# Fitting a minibinder to an EthD domain

How do you grip a surface where greasy side chains sit among exposed backbone groups and acidic residues? Covering the greasy parts displaces water, but any polar group buried along the way needs a new partner. That is the problem posed by our target, an EthD domain-containing protein from Alphaproteobacteria.

The target: MIKVTILYPNTPGSKFDFDYYLSVHMPLSIARLGAAMTSITVERVVDPGAPWPSPQYTAICSFICESRAAYEAAFFPHMAELQADIPNYTDTEQVVLVSEIAIDHCTPATPADWTIAHA

Our starting design, a helical minibinder of 90 residues: HHHKHHHKLGKGGKRAEALKELIESQRRSLRQVRQFQKFLLAEVEYILNNKDLSAKEKIREIEEVKKHEKSFLKKIIKRQLKEVEEFLKQ

Co-folded model of the target and the binder:
């Protein structure tokens, strides 16, 4: 299984419209990519203030696909449509990361439950 | 020596800074166009390599891709013109 992580840069003067992203773009993406995407999360990056540095990203979307091939087969037929919607919510270049999942475990209430399950 | 000018930025400095911000924003929009074109070419290649489509069907699918390209470019141009309008109101 792979995880696709999409990061939207936070640079001086850049813009990101969360309301459009959540109410229009994400429903469109889910309708087009459908069952190929599971465990979909969208995160609003929080600026923690001093002493922490300003965050380099403002929004994160991540989801799980069975394989890279399954993701590409679902995405490529809709690529121009989904990409053409991007200017409606941001003036940034999205960063796309594709990762192989090494650990995918729901942490149990106690460490003993976790170790028994993976033995 | 003119102590009456202790301000951080004068009108010329403030306008120069606003112009730099406008140009940087315009450049971000052009980078989005470049990224979009890379993805668009990947979709065109996907369509052309699809063995389940006839030549006529491939042309129809590429016409839809071009429709989305037109929509994308219209949004970029509209945004860039709006940015210029806002700058000129300063």
């Amino acid at each position: 299984m792979i995880k696709v992580t999409i990061l939207y840069p936070n640079t001086p003067g850049s813009k990101f419209d969360f309301d459009y992203y959540l109410s229009v773009h994400m429903p469109l993406s889910i309708a087009r990519l459908g069952a190929a995407m599971t465990s979909i999360t969208v995160e609003r990056v929080v600026d923690p203030g001093a002493p922490w540095p300003s965050p380099q990203y403002t929004a994160i979307c991540s989801f799980i696909c069975e394989s890279r091939a399954a993701y590409e087969a679902a995405f490529f037929p809709h690529m121009a449509e989904l990409q053409a919607d991007i200017p409606n919510y941001t003036d940034t270049e999205q960063v796309v990361l594709v990762s192989e999942i090494a650990i995918d475990h729901c942490t149990p209430a106690t460490p003993a439950d976790w170790t028994i399950a993976h033995a | 020596h003119h102590h009456k000018h202790h301000h951080k930025l004068g009108k010329g400095g403030k306008r120069a800074e606003a112009l730099k911000e406008l140009i940087e924003s315009q450049r971000r929009s052009l980078r989005q166009v470049r990224q979009f074109q890379k993805f668009l070419l990947a979709e065109v290649e996907y369509i052309l390599n699809n063995k389940d489509l006839s030549a006529k069907e491939k042309i129809r699918e590429i016409e839809e891709v071009k429709k989305h390209e037109k929509s994308f470019l219209k949004k970029i141009i509209k945004r860039q013109l709006k940015e210029v309008e806002e700058f000129l109101k300063q």

Every structure and every effect on binding here comes from computation, not experiment. All changes are made to the binder, each trial starting from the running best.

## Trial 1

R to G at position 31, with E to Q at position 43, appears beneficial to predicted binding. Both sit in the binder's first helix. G31 gives up most of the arginine's contact with target E93. Q43 still rests on target F76 and M79, but its backbone hydrogen bonds shift from target M79 and A80 to F76, P77 and A80. An amide can donate to carbonyls where a carboxylate cannot, which may help, though neither change is tested alone. We carry both forward.

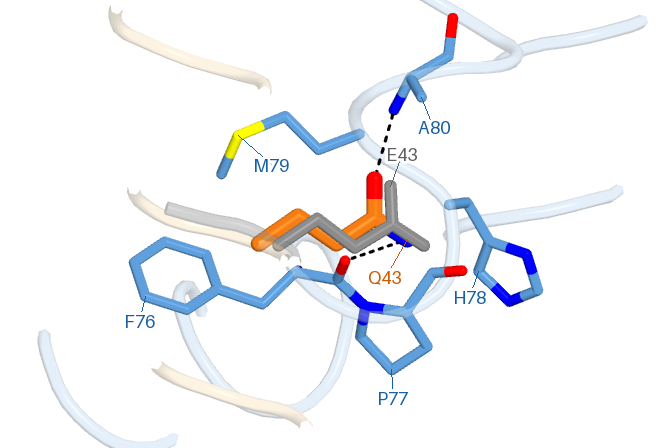
E to Q at position 43 beside target F76, P77, M79 and A80, with the old side chain gray, the new one orange and the target blue. Each close-up shows one of several predicted models, with close polar atoms joined by dashes; only those that persist from model to model count as bonds in the text.

## Trial 2

F to N at position 39 is expected to improve binding. The ring lay against target F75, M79 and Q83. Asparagine loses F75, keeps the others and adds a hydrogen bond to Q83, while binder L40 picks up target A80 and binder A42 leaves M79. A small polar partner seems to suit Q83, and N39 stays.

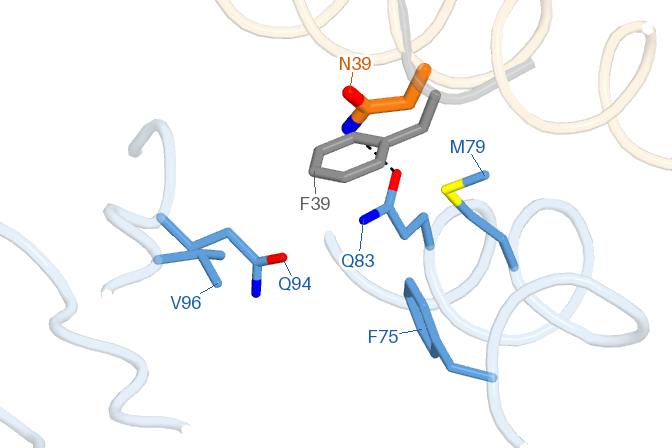
F to N at position 39, near target F75, M79 and Q83.

## Trial 3

Q to L at position 43, with V to L at position 65, leaves the modelled complex about as stable. L43 keeps the packing on target F76 and M79 but cannot make glutamine's hydrogen bonds. Position 65, in the second helix, only grazes target A80 either way. Greasy contact may offset the lost bonds. We keep neither change.

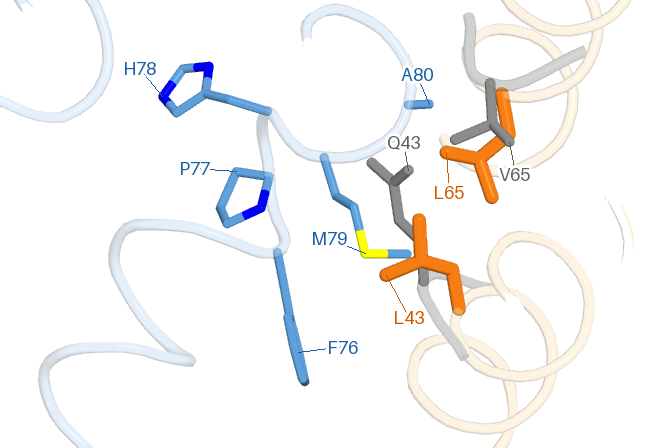
Q to L at position 43 and V to L at position 65, with target F76 through A80.

## Trial 4

For F to R at position 72 with K to V at position 75, we'd expect much weaker binding than the running best's. Binder F72 covered target A84 and P87, while binder K75 bonded to the A84 backbone and touched N88. The variant cannot be placed reliably, so we have no new contacts to read.

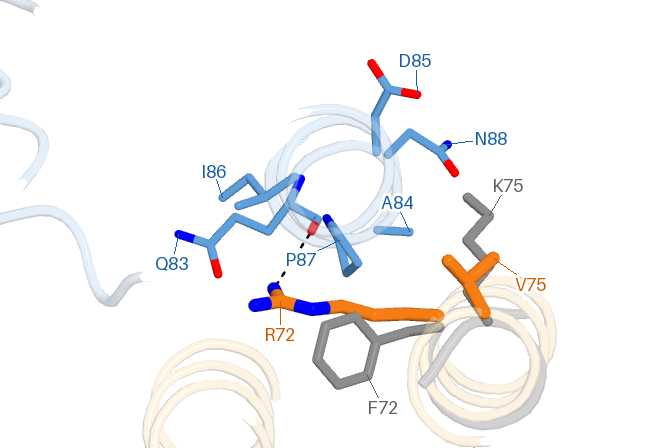
F to R at position 72 and K to V at position 75, near target A84, P87 and N88.

## Trial 5

Together, G to V at position 31, N to D at position 39 and Y to K at position 46 are predicted to be strongly unfavorable for binding. V31 gains packing on target E93, and D39 keeps asparagine's contacts. K46 holds target F76 but loses P77, and binder Q32, Q35 and F36 each lose some grip. The new charges may be costly beside greasy residues, but we cannot separate the causes.

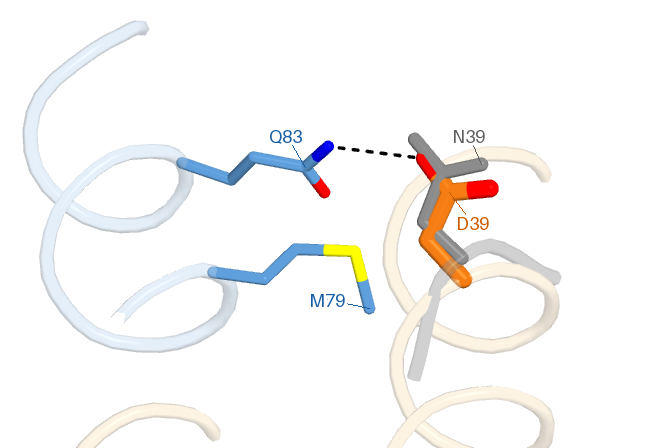
N to D at position 39, facing target M79 and Q83.

## Trial 6

Now we change F to Y at position 36 and Y to L at position 46. The computed outcome is essentially no change. Y36 preserves the packing on target A80, Q83 and A84, adding a hydrogen bond to the A80 backbone. L46 loses target P77, and binder N39 and Q43 shed contacts too. Gain and loss may cancel, and the running best stands.

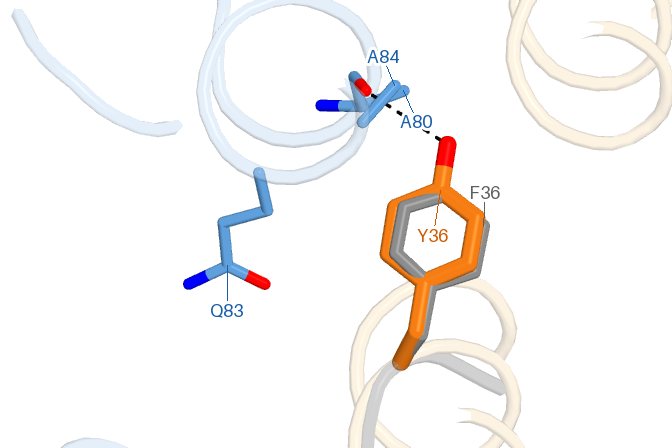
F to Y at position 36, against target A80, Q83 and A84.

## Trial 7

Y to V at position 46, with F to V at position 72, appears highly detrimental in the model. V46 keeps target F76 but loses P77, and V72 keeps target A84 but loses P87. Binder Q43 also drops its bond to P77. Uncovering both prolines is a plausible cost, though we cannot apportion it.

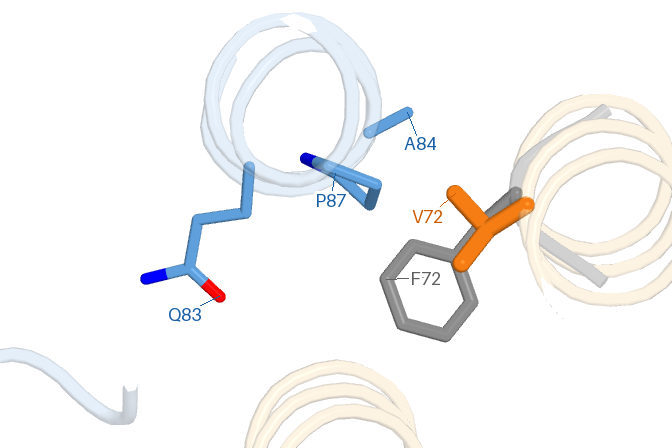
F to V at position 72, near target A84 and P87.

## Trial 8

R to Y at position 28 is expected to weaken binding sharply. From the first helix, arginine forms a salt bridge with target D91, bonds to the G13 backbone and lies against S14. Tyrosine merely brushes target T11 and D91. Since this change comes alone, we can infer that arginine's charge and reach matter among these loops.

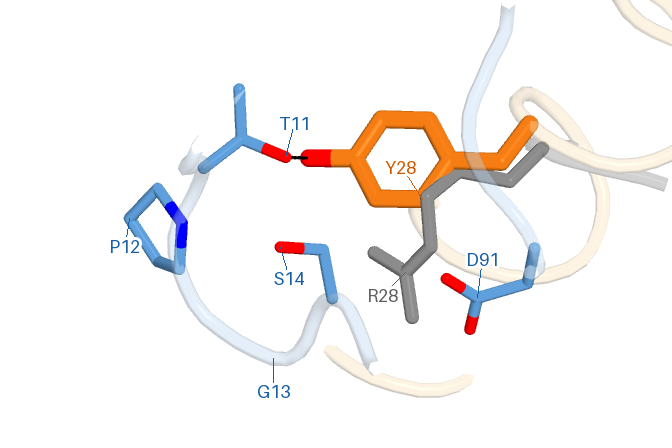
R to Y at position 28, among target T11, G13, S14 and D91.

## Trial 9

Pairing R to Y at position 28 with F to D at position 72 greatly destabilizes the predicted complex. The salt bridge to target D91 is no longer possible, and an acid replaces the ring covering target A84 and P87. No trustworthy pose emerges. Y28 is already costly alone, so we learn little about D72.

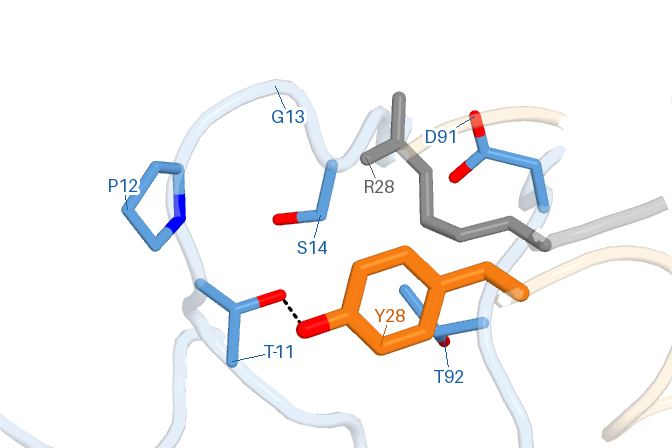
R to Y at position 28, near target G13, S14, D91 and T92.

## Trial 10

For F to Y at position 72 with K to M at position 75, we'd expect weaker binding than the running best's. Y72 retains the packing on target A84 and P87. M75 touches target P87 and N88 but loses lysine's bond to the A84 backbone. That loss is a reasonable suspect, although the added hydroxyl could contribute.

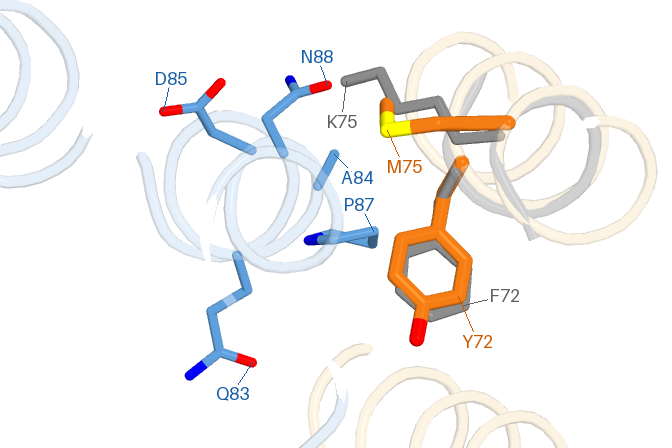
K to M at position 75 and F to Y at position 72, beside target A84, P87 and N88.

## Trial 11

R to E at position 28 is unfavorable for predicted binding. Arginine's salt bridge and backbone bond vanish, and glutamate only skims target D91 and E93, both acids themselves. Repulsion may contribute, but neutral tyrosine fares worse still, so the missing arginine contacts are the more consistent explanation.

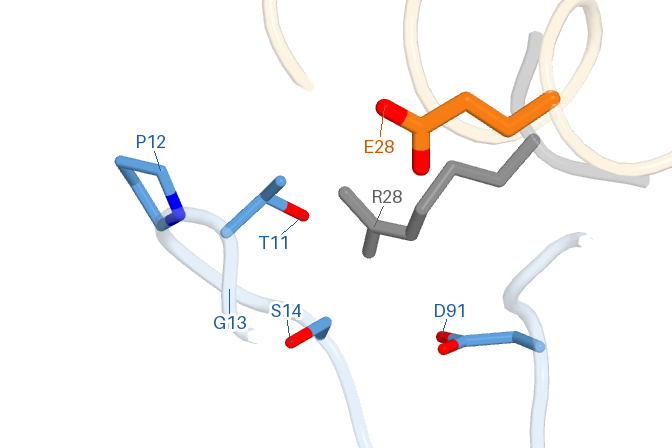
R to E at position 28, near target G13, S14 and D91.

## Trial 12

Next come R to L at position 28, Q to Y at position 32 and K to W at position 75. The computed outcome is a steep decline. These positions supplied hydrogen bonds to the target backbone: R28 to G13, Q32 to T90 and T92, and K75 to A84. Greasier replacements probably cannot reproduce them, but without a dependable pose we cannot check.

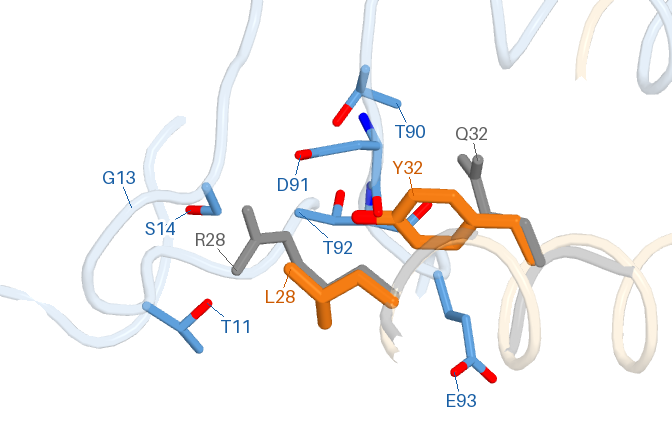
Q to Y at position 32 and R to L at position 28, laid onto the earlier design's pose near target G13, T90, D91 and T92.

## Trial 13

N to S at position 39, with F to G at position 72, appears inconsequential for predicted binding. S39 keeps the hydrogen bond to target Q83. G72 nearly abandons target A84 and P87, while binder Q32 and R79 find new contacts with P87. These might compensate, but the contacts don't really explain why losing the ring is tolerated. We keep neither change.

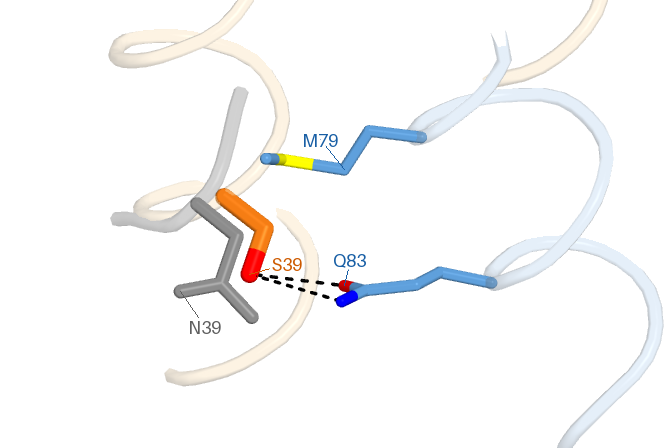
N to S at position 39, facing target M79 and Q83.

## Trial 14

R to H at position 28 is expected to weaken binding. Histidine, shorter and mostly neutral, makes only glancing contact with target T11 and D91. Again the salt bridge and the bond to target G13 disappear, suggesting that polarity alone is not enough.

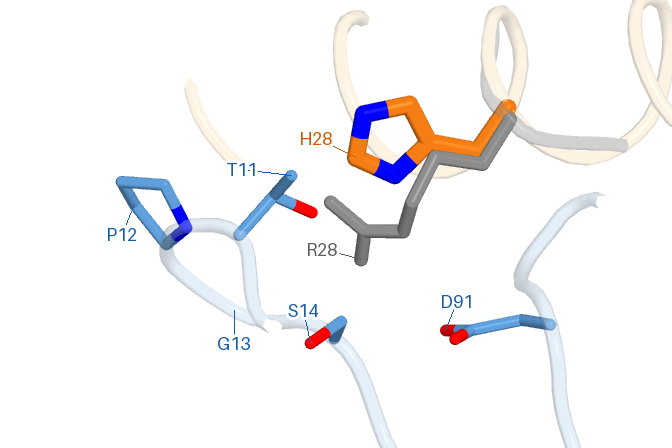
R to H at position 28, among target T11, G13, S14 and D91.

## Trial 15

Combining N to K at position 39, Y to W at position 46 and F to V at position 72 greatly destabilizes the modelled complex. K39 bonds to target Q83 and now Q94, and W46 keeps target F76 and P77. V72 again misses target P87, and binder K75 loses its bond to A84. Yet the variant with G72 holds up, so reduced packing there cannot be the whole story.

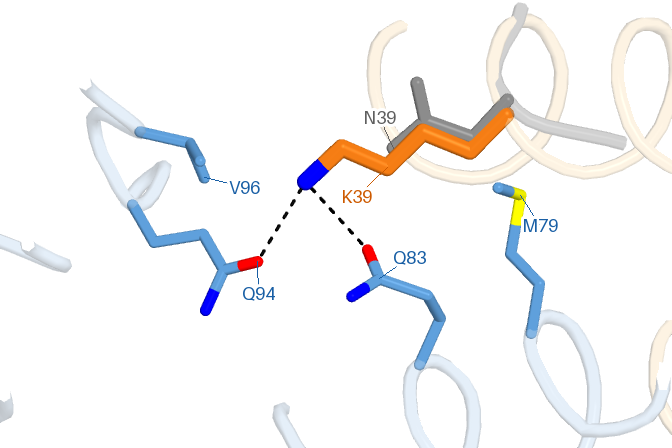
N to K at position 39, near target M79, Q83 and Q94.

## Trial 16

We change F to Y at position 36, E to A at position 63 and L to R at position 88. The predicted outcome is an improvement. Y36 again adds a bond to the target A80 backbone while keeping phenylalanine's packing, this time with binder Y46 retained. Positions 63 and 88, in the second helix, make no lasting target contact before or after. The hydroxyl is the visible gain, but indirect effects remain possible. We keep all three.

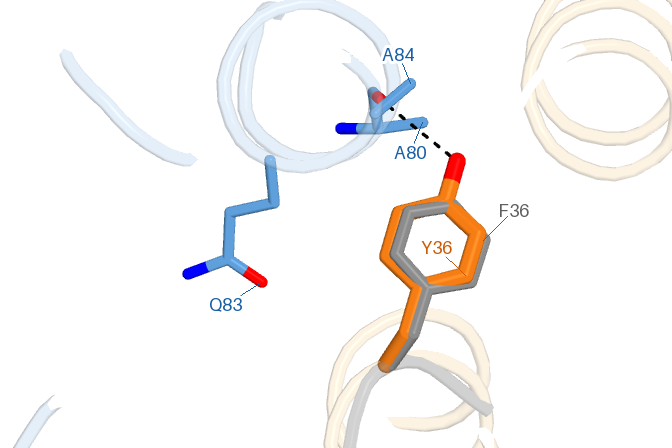
F to Y at position 36, with target A80, Q83 and A84.

## What the target wants

The best design overall comes from trial 16, and is predicted to bind far better than the start: HHHKHHHKLGKGGKRAEALKELIESQRRSLGQVRQYQKNLLAQVEYILNNKDLSAKEKIREIAEVKKHEKSFLKKIIKRQLKEVEEFRKQ

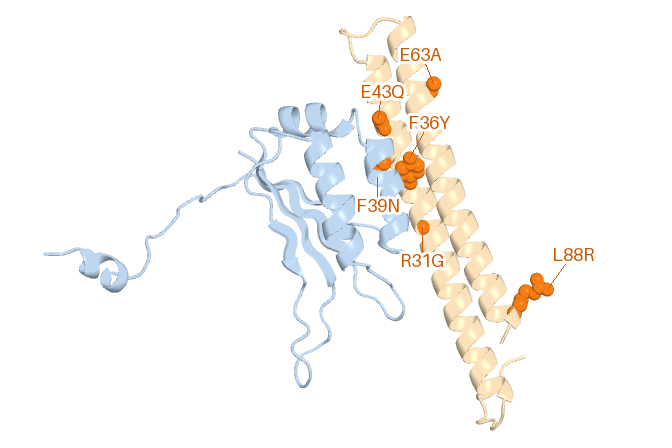
The final complex, with the target pale blue, the binder pale orange and side chains that differ from the start as orange spheres.

The predictions favor hydrogen-bond donors set among greasy contacts. The clearest requirement is arginine at binder position 28, reaching target D91 and the G13 backbone; tyrosine, glutamate and histidine all fall short. Position 39 suits a small, neutral polar side chain facing target Q83.

The remaining preferences rest on combined changes or retained contacts. They favor binder Q32 and Q35 along the backbone of the target's T90 to Q94 loop, Y36 over target A80, Q43 and Y46 around target F76, and K75 at the A84 backbone. Binder F72 covers target A84 and P87, though one variant manages without it.

Avoid replacing R28, and be wary of stripping out donors or shrinking positions 46 and 72 together. Variants that put new charges at 39, 46 or 72 also fare poorly in the predictions, though always alongside other changes.